A phenylalanine juts from a helix of bacterial adenylate kinase, in a site otherwise rich in charged and polar side chains. This enzyme is the target for a 91-residue minibinder. All structures here are computed, and each change in binding is a model's judgment of the variant's interface, not a measurement.

Target: MAYKLIFLGSPGAGKGTIAQKLAEHLQIPHISTGDIFRSNIKNRTPLGLQVESITSSGALVPDELTIALVQDRLQQHDASTGYILDGFPRTIPQAVALDNLASIDIAINFVVPQEVVIARLSGRLTCSGCGRGYHKIDFPPKTPNVCDICGNALITRKDDTMEAIQYRLTVYEKETAPLIQYYQEKHILANLNSNQNLENVFMELLQTLQQVNK

Starting binder: MSKNSPKVIFEIPAVLSDEDIKELVKLFEKKVGDKLEGNVSKIDEEFSLLALIGEGLKNFTDEDFEELAKLAVKELGIKPELVKIISYRNR

In silico complex, binder last:
Amino acid sequence: MAYKLIFLGSPGAGKGTIAQKLAEHLQIPHISTGDIFRSNIKNRTPLGLQVESITSSGALVPDELTIALVQDRLQQHDASTGYILDGFPRTIPQAVALDNLASIDIAINFVVPQEVVIARLSGRLTCSGCGRGYHKIDFPPKTPNVCDICGNALITRKDDTMEAIQYRLTVYEKETAPLIQYYQEKHILANLNSNQNLENVFMELLQTLQQVNK
Amino acid sequence: MSKNSPKVIFEIPAVLSDEDIKELVKLFEKKVGDKLEGNVSKIDEEFSLLALIGEGLKNFTDEDFEELAKLAVKELGIKPELVKIISYRNR
């Protein structure tokens, strides 16, 4: 089965983990904006050099350049039968441009209550040595602030402070609400309950995809 | 300052405020021993590109750049392998 998918969801919704799992399951690429930017800069493509120059000058990367990068990526052979877009589109102009580049089968919106997102992010801990993840409440270390694996200190991400989380959710609401409406009006939006364990979210996703008429 | 100044581009899986960038650049300047310019492009809700620019980087080895990456990891509180050096020009 080949699908051209868009994943939408708030920070902390878990869409990246599910995207990687689905990409492996369907044997289609997980195409994230991070991967596109990194690949083009590392390989010194004409578009990658433009991104490097813009970043170095402190300017914002314009929608036009992001659209060009995605267009170039979607023309690659491994994307010919399907893919999962993650982190693009982020704006209505990007969504409109994508419609001119590809026929998207479905946009999946990973739904999670805001209070659950706040709890997930605010309690998140990371081992400073080995990078193993913990949660203050849901998956605590055996010894407070000490990694079970390597014994190094556990730390809180700088962008997981309450102020940073609230800012990220505000940005998400501003950017994502219009996109949800856009794909709803095109009749290709499906809402996925992401307030479940990983296996149940993945099973609901597979059931949703089975209902897509191709 | 200059288009040809030594620089390194990091990919960082974190959202960085202007204040976060300023503090991180100060930490880098202390490590490098010279003034540096730090500029950020937000890629999406989870990832940023950080350009670190300055003459103090001109003789940096691959190992020196890896030490800067480790410093960012420690300061940002993220997994060690998640800050990536995606390009540099030190000459």

The starting design, the first lead, lays its strands against target F37, I41, E52 and T55, while its helices reach target K158. Every swap is in the binder.

Trial 1 is L49->A, trimming a third-strand leucine that rests on target I41. Predicted binding is about unchanged. The alanine touches target T55 instead, and binder S41 moves its hydrogen bond from there to the backbone of target A59. The sheet seems able to resettle around a smaller nonpolar residue. The swap is not kept.

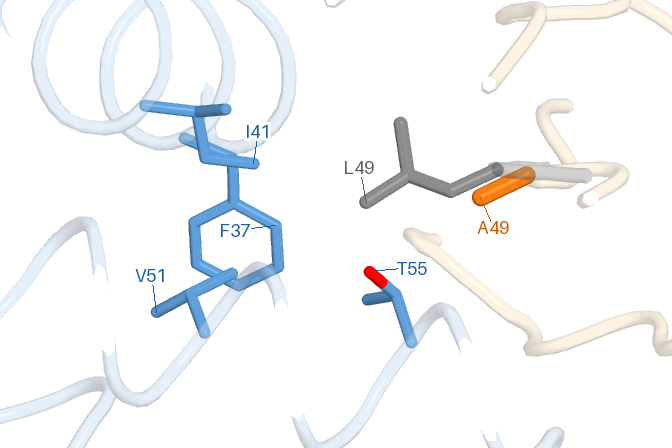
L49->A near target F37, I41 and T55, with the old side chain gray, the new one orange and target residues blue. These views use one predicted model apiece and draw its polar contacts as dashes; the text follows the consensus of the predictions, so the two can differ.

Trial 2 is I43->E + E46->K + E75->Y + L76->K. I43 lies against target T33 and F37, and E46 grazes target P11. On the second helix, E75 forms a salt bridge with target K158, which L76 also touches. The variant is far less likely to bind, by the model, and has no reliable placement. Charge against the phenylalanine, or lysine beside lysine, could each be costly.

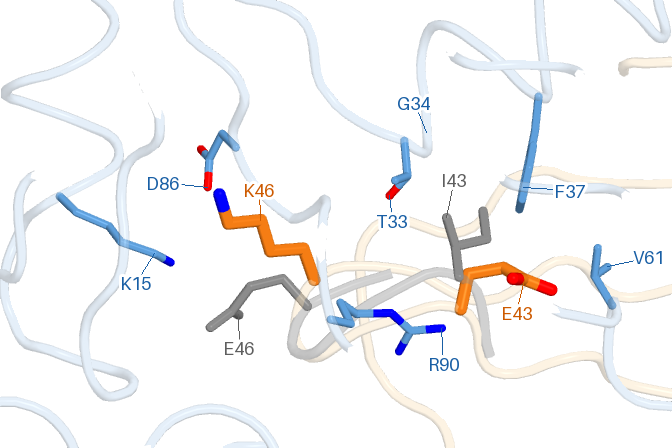
I43->E + E46->K near target K15, T33, F37 and R90.

Trial 3 is E11->N + N39->Q + I43->T + P80->L. E11 pairs with target R38, N39 hydrogen-bonds to the backbone of target S56, I43 covers target T33 and F37, and P80 brushes the loop around target S128. The predicted effect is negative. N11 trades the salt bridge for a hydrogen bond, Q39 loses its bond, T43 keeps only target F37, and L80 has no stable partner. The losses may add up.

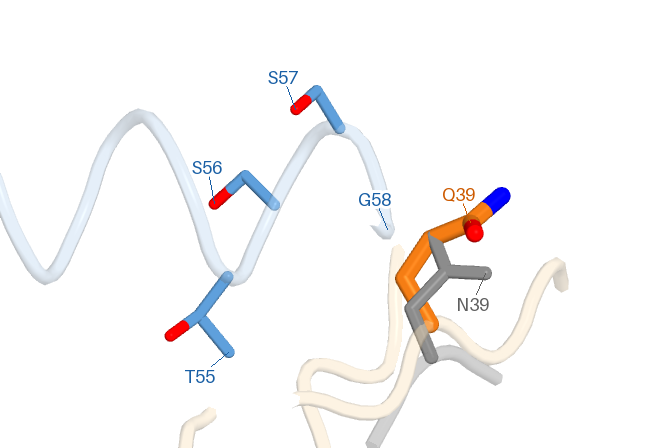
N39->Q beside target T55, S56, S57 and G58.

Trial 4, L49->Q + I53->M, changes third-strand residues that meet target I41 and S56, respectively. It comes out far behind in the prediction, with no dependable pose. Since alanine is tolerated at 49, a polar amide may suit this greasy spot poorly, though the methionine could be responsible.

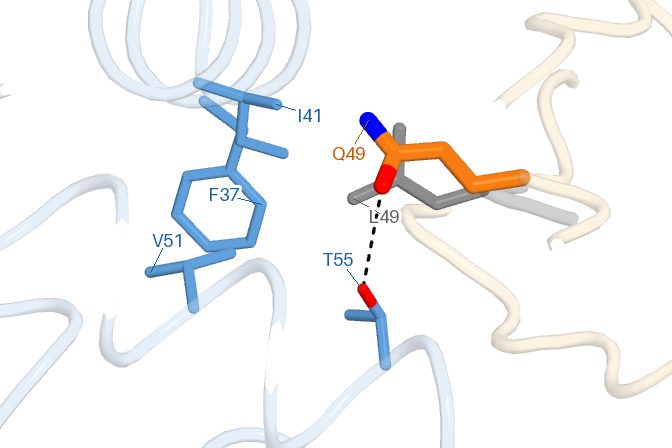
L49->Q near target F37, I41, V51 and T55.

Trial 5 is N39->S alone, at the second-strand asparagine that bonds to the backbone of target S56 and touches target G58. The modelled interaction gets weaker. Serine bonds to the backbone of target T55 but gives up the other contacts. As glutamine also loses the original bond, asparagine probably has the best reach.

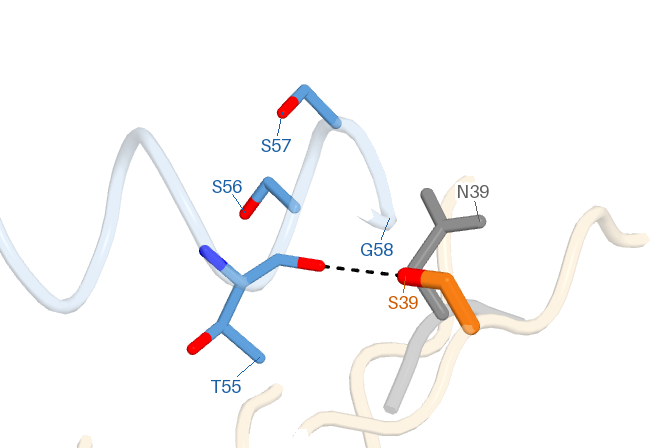
N39->S beside target T55, S56 and G58.

Trial 6 is E11->D + D20->T + L76->M + K84->E. E11 pairs with target R38, which K84 skims, while D20 and L76 flank target K158. The set is predicted to impair binding severely, and the model cannot place it with confidence. Removing an acid near the lysine may contribute, but no swap is isolated.

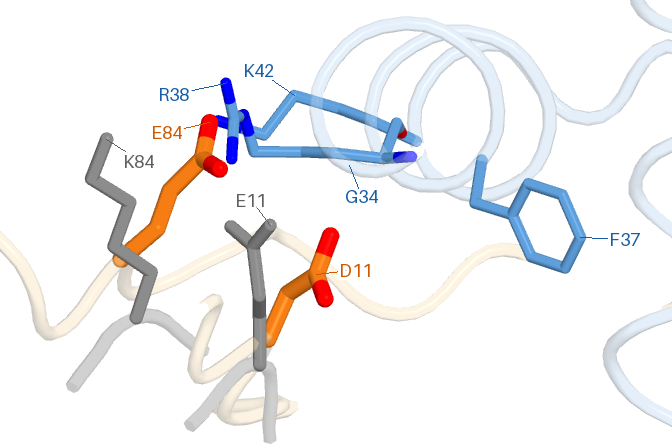
K84->E + E11->D, superimposed on the lead's pose, near target F37, R38 and K42.

Trial 7 is K42->L + E46->W. Binder K42 sits near the like charge of target R90, and loop residue E46 just reaches target P11. The predicted effect is strongly negative, and no trustworthy pose emerges. Removing a repulsion should help, so the bulky tryptophan in a polar recess is a plausible but unproven cause.

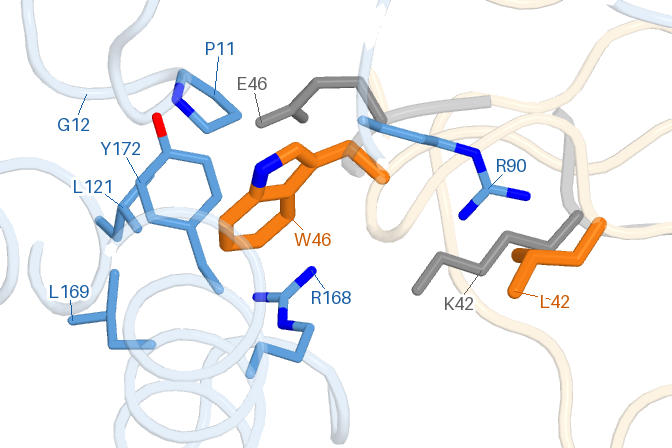
E46->W + K42->L near target P11, R90 and R168.

Trial 8, I86->Y, replaces a fourth-strand isoleucine that leans on target I41. The variant is more likely to bind, by the model, and becomes the current lead. Tyrosine lies against target E52, binder K84 bonds to the backbone of target K42, and binder K42 no longer crowds target R90. A broad ring with a polar tip may suit this edge and help reseat the sheet.

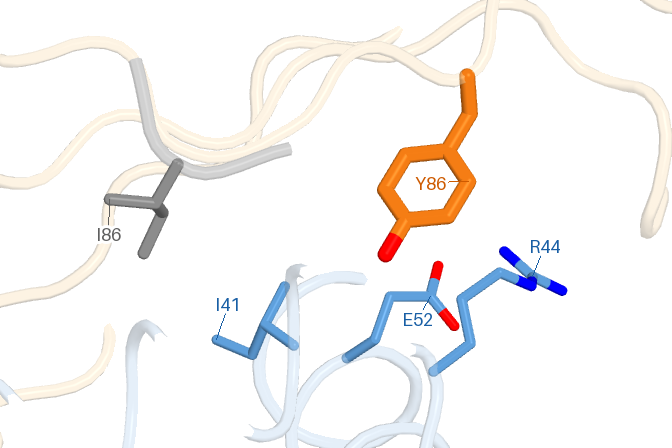
I86->Y near target I41, R44 and E52, with the two binders superimposed.

Trial 9 is E46->D + K79->R, both in loops. In the current lead, E46 forms a salt bridge with target R168, and K79 rests against positively charged target R157. The prediction hardly moves, so neither is kept. D46 only skims its arginine and R79 has no lasting contact, while binder F47 gains target F37. Lost attraction and relieved repulsion may cancel.

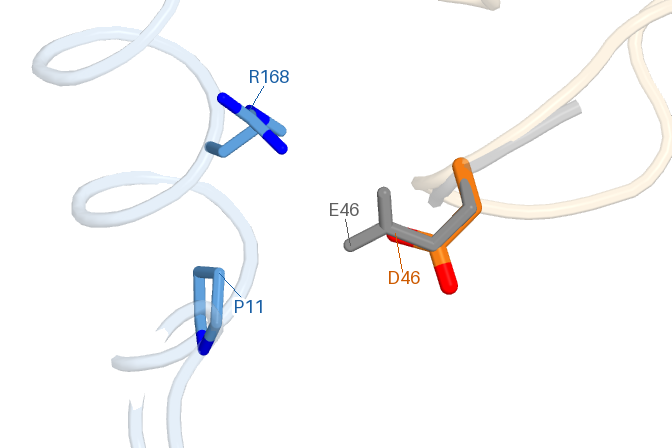
E46->D near target P11 and R168.

Trial 10 is K42->P + V83->L. Binder K42 now just brushes target Y167, and fourth-strand V83 touches target R38 and I41. The pair is predicted to improve binding and is carried forward. L83 extends to target K42, and P42 grazes target L60. Binder E45 gains a salt bridge with target K15, and binder F47 meets target F37. Fuller packing and less positive charge could both help.

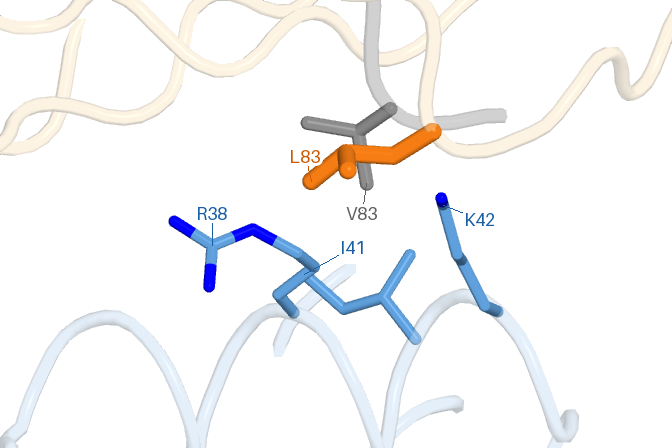
V83->L against target R38, I41 and K42.

Trial 11 is E75->W, at a second-helix glutamate that by now has no consistent target partner. The modelled interaction gets much weaker. Tryptophan settles on target K158, but binder D20 loses its contact there, and the distant salt bridge from binder K7 to target E52 disappears. The ring may shift the whole binder, though the contacts do not explain so large a drop.

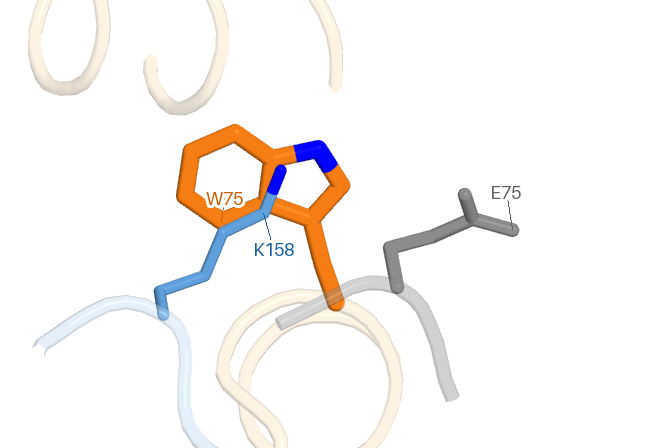
E75->W beside target K158.

Trial 12 is S41->D + E75->D. Second-strand S41 lightly touches target T55, A59, L60 and V61, while E75 remains unpartnered. This variant falls far behind in the prediction and finds no convincing pose. An acid may be hard to bury in that uncharged niche, although position 75 is also sensitive.

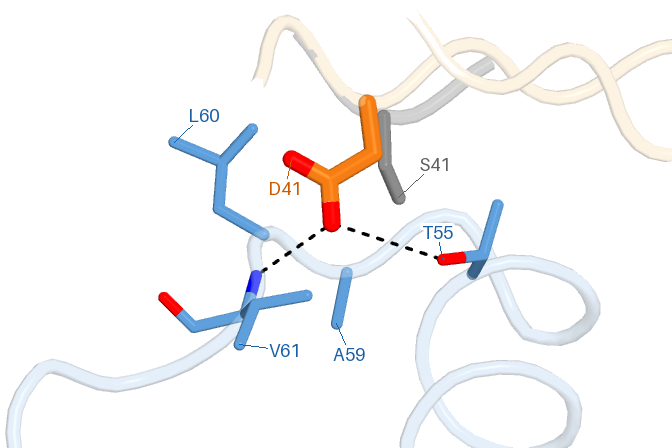
S41->D near target T55, A59, L60 and V61.

Trial 13 is D20->E + V73->M + L76->M + L83->I. D20 and L76 hold target K158, V73 touches target S128, and L83 spans target R38, I41 and K42. Binding is less likely, by the model. E20 keeps the salt bridge and M73 reaches target T126, I155 and R157. However, M76 loses a backbone hydrogen bond, I83 loses target K42, and binder F47 leaves target F37, which together may outweigh the gains.

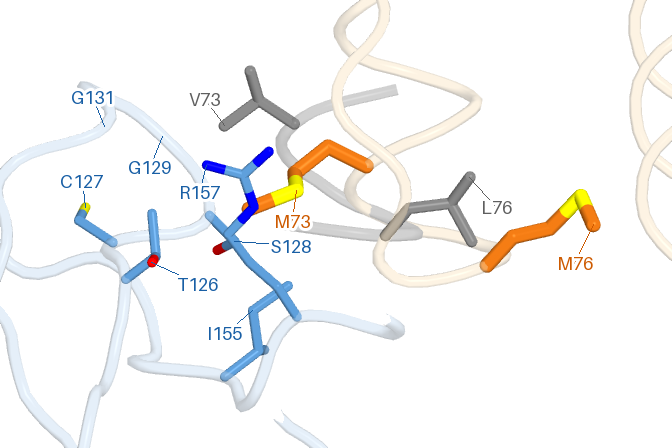
V73->M + L76->M near target T126, S128, I155 and R157.

Trial 14 is E11->A + V15->P. First-strand E11 pairs with target R38, and loop residue V15 grazes target D159. The predicted effect is neutral, and the current lead stays. A11 still touches the arginine, while P15 nestles against target D159 and R168. The salt bridge is either dispensable or offset by the new packing.

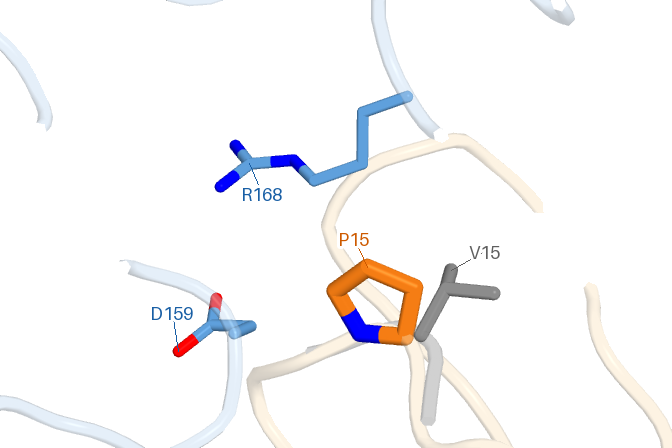
V15->P beside target D159 and R168.

Trial 15 is I9->F + V15->S + K26->S + K84->N. I9 touches target I41 and E52, V15 skims target D159, K26 has no regular partner, and K84 lies against target R44. The variant comes out ahead in the prediction and takes over as the current lead. F9 rests on target E52, S15 meets target A164 and R168, and S26 stays uninvolved. N84 hydrogen-bonds to target R44, E52 and the I41 backbone. An amide can both donate and accept, so it plausibly fits between opposite charges, but the credit belongs to the set.

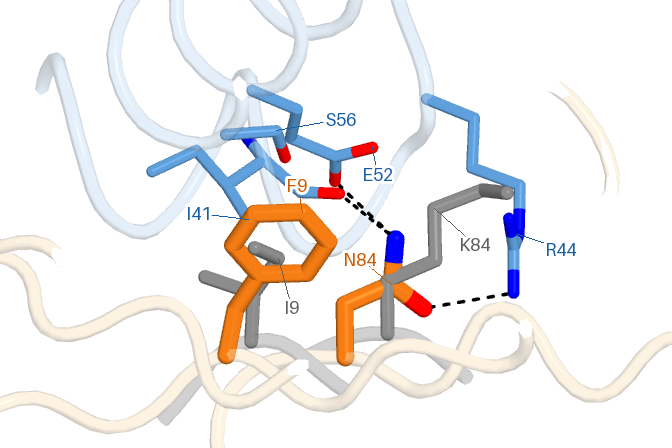
K84->N + I9->F near target I41, R44, E52 and S56.

Trial 16 is I43->L + F47->L + L49->V + A51->G, across the middle strands. I43 and F47 contact target F37, L49 touches target I41 and T55, and A51 also meets that threonine. The modelled interaction weakens sharply, leaving the pose uncertain. Smaller side chains probably hollow out the nonpolar center, and glycine may loosen the strand.

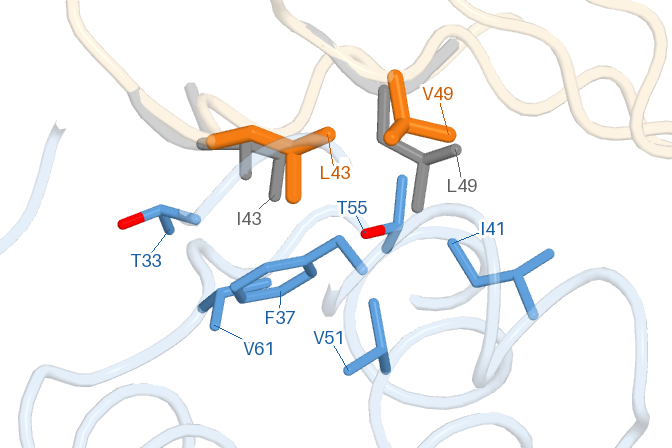
I43->L + L49->V, superimposed on the lead's pose, near target F37, I41 and T55.

Trial 17 is F47->R + L82->K. F47 lies across target G34, F37 and R38, and L82 brushes target K42. The pair is predicted to impair binding greatly, with no credible placement. Both swaps bring positive charge toward basic target residues, and one removes an aromatic partner for the phenylalanine, all likely liabilities.

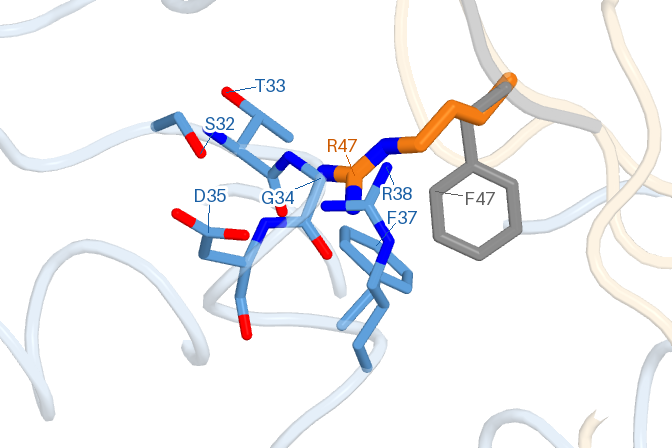
F47->R, superimposed on the lead's pose, near target G34, F37 and R38.

Trial 18 is F9->I + E37->D + P42->G + E45->Q. F9 rests on target E52, E37 and P42 graze target S56 and L60 respectively, and E45 pairs with target K15. The predicted effect is heavily negative, and the model settles on no firm pose. Isoleucine at 9 served earlier leads, so the lost salt bridge or glycine's flexibility may matter more.

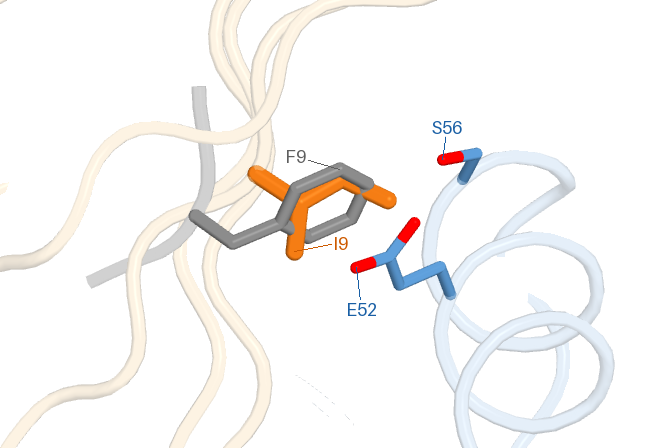
F9->I, superimposed on the lead's pose, near target E52 and S56.

The best design is the lead from trial 15, carrying I9->F + V15->S + K26->S + K42->P + V83->L + K84->N + I86->Y. It is far more likely to bind than the start, by the model, and its interface is predicted with confidence.

Final binder: MSKNSPKVFFEIPASLSDEDIKELVSLFEKKVGDKLEGNVSPIDEEFSLLALIGEGLKNFTDEDFEELAKLAVKELGIKPELLNIYSYRNR

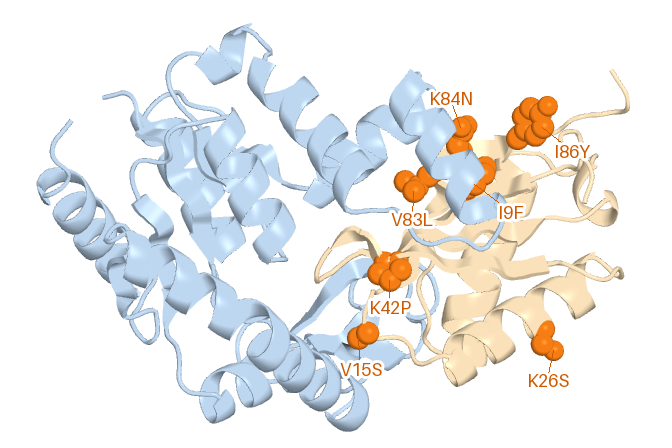
The final complex, with the target pale blue, the binder pale orange and side chains that differ from the start as orange spheres.

The predictions favor a nonpolar center, with binder I43 and F47 on target F37, and L49 and L83 on target I41. Around it they favor short polar side chains: binder N39 and S41 along target T55 to A59, and N84 between target R44 and E52. Binder F9 covers target E52. Tyrosine at 86 is the only predicted gain isolated by a single swap, though it has no steady contact in the final model.

At the rim, the favored design sets binder acids D20, E45 and E46 against target K158, K15 and R168, while the bridge from binder E11 to target R38 appears more negotiable. The clearest swaps to avoid are serine at binder position 39 and tryptophan at 75. With less certainty, since these come in combinations, the predictions also disfavor charged or polar residues in the nonpolar center, thinning several of its side chains at once, and new positive charge facing the target's lysines and arginines.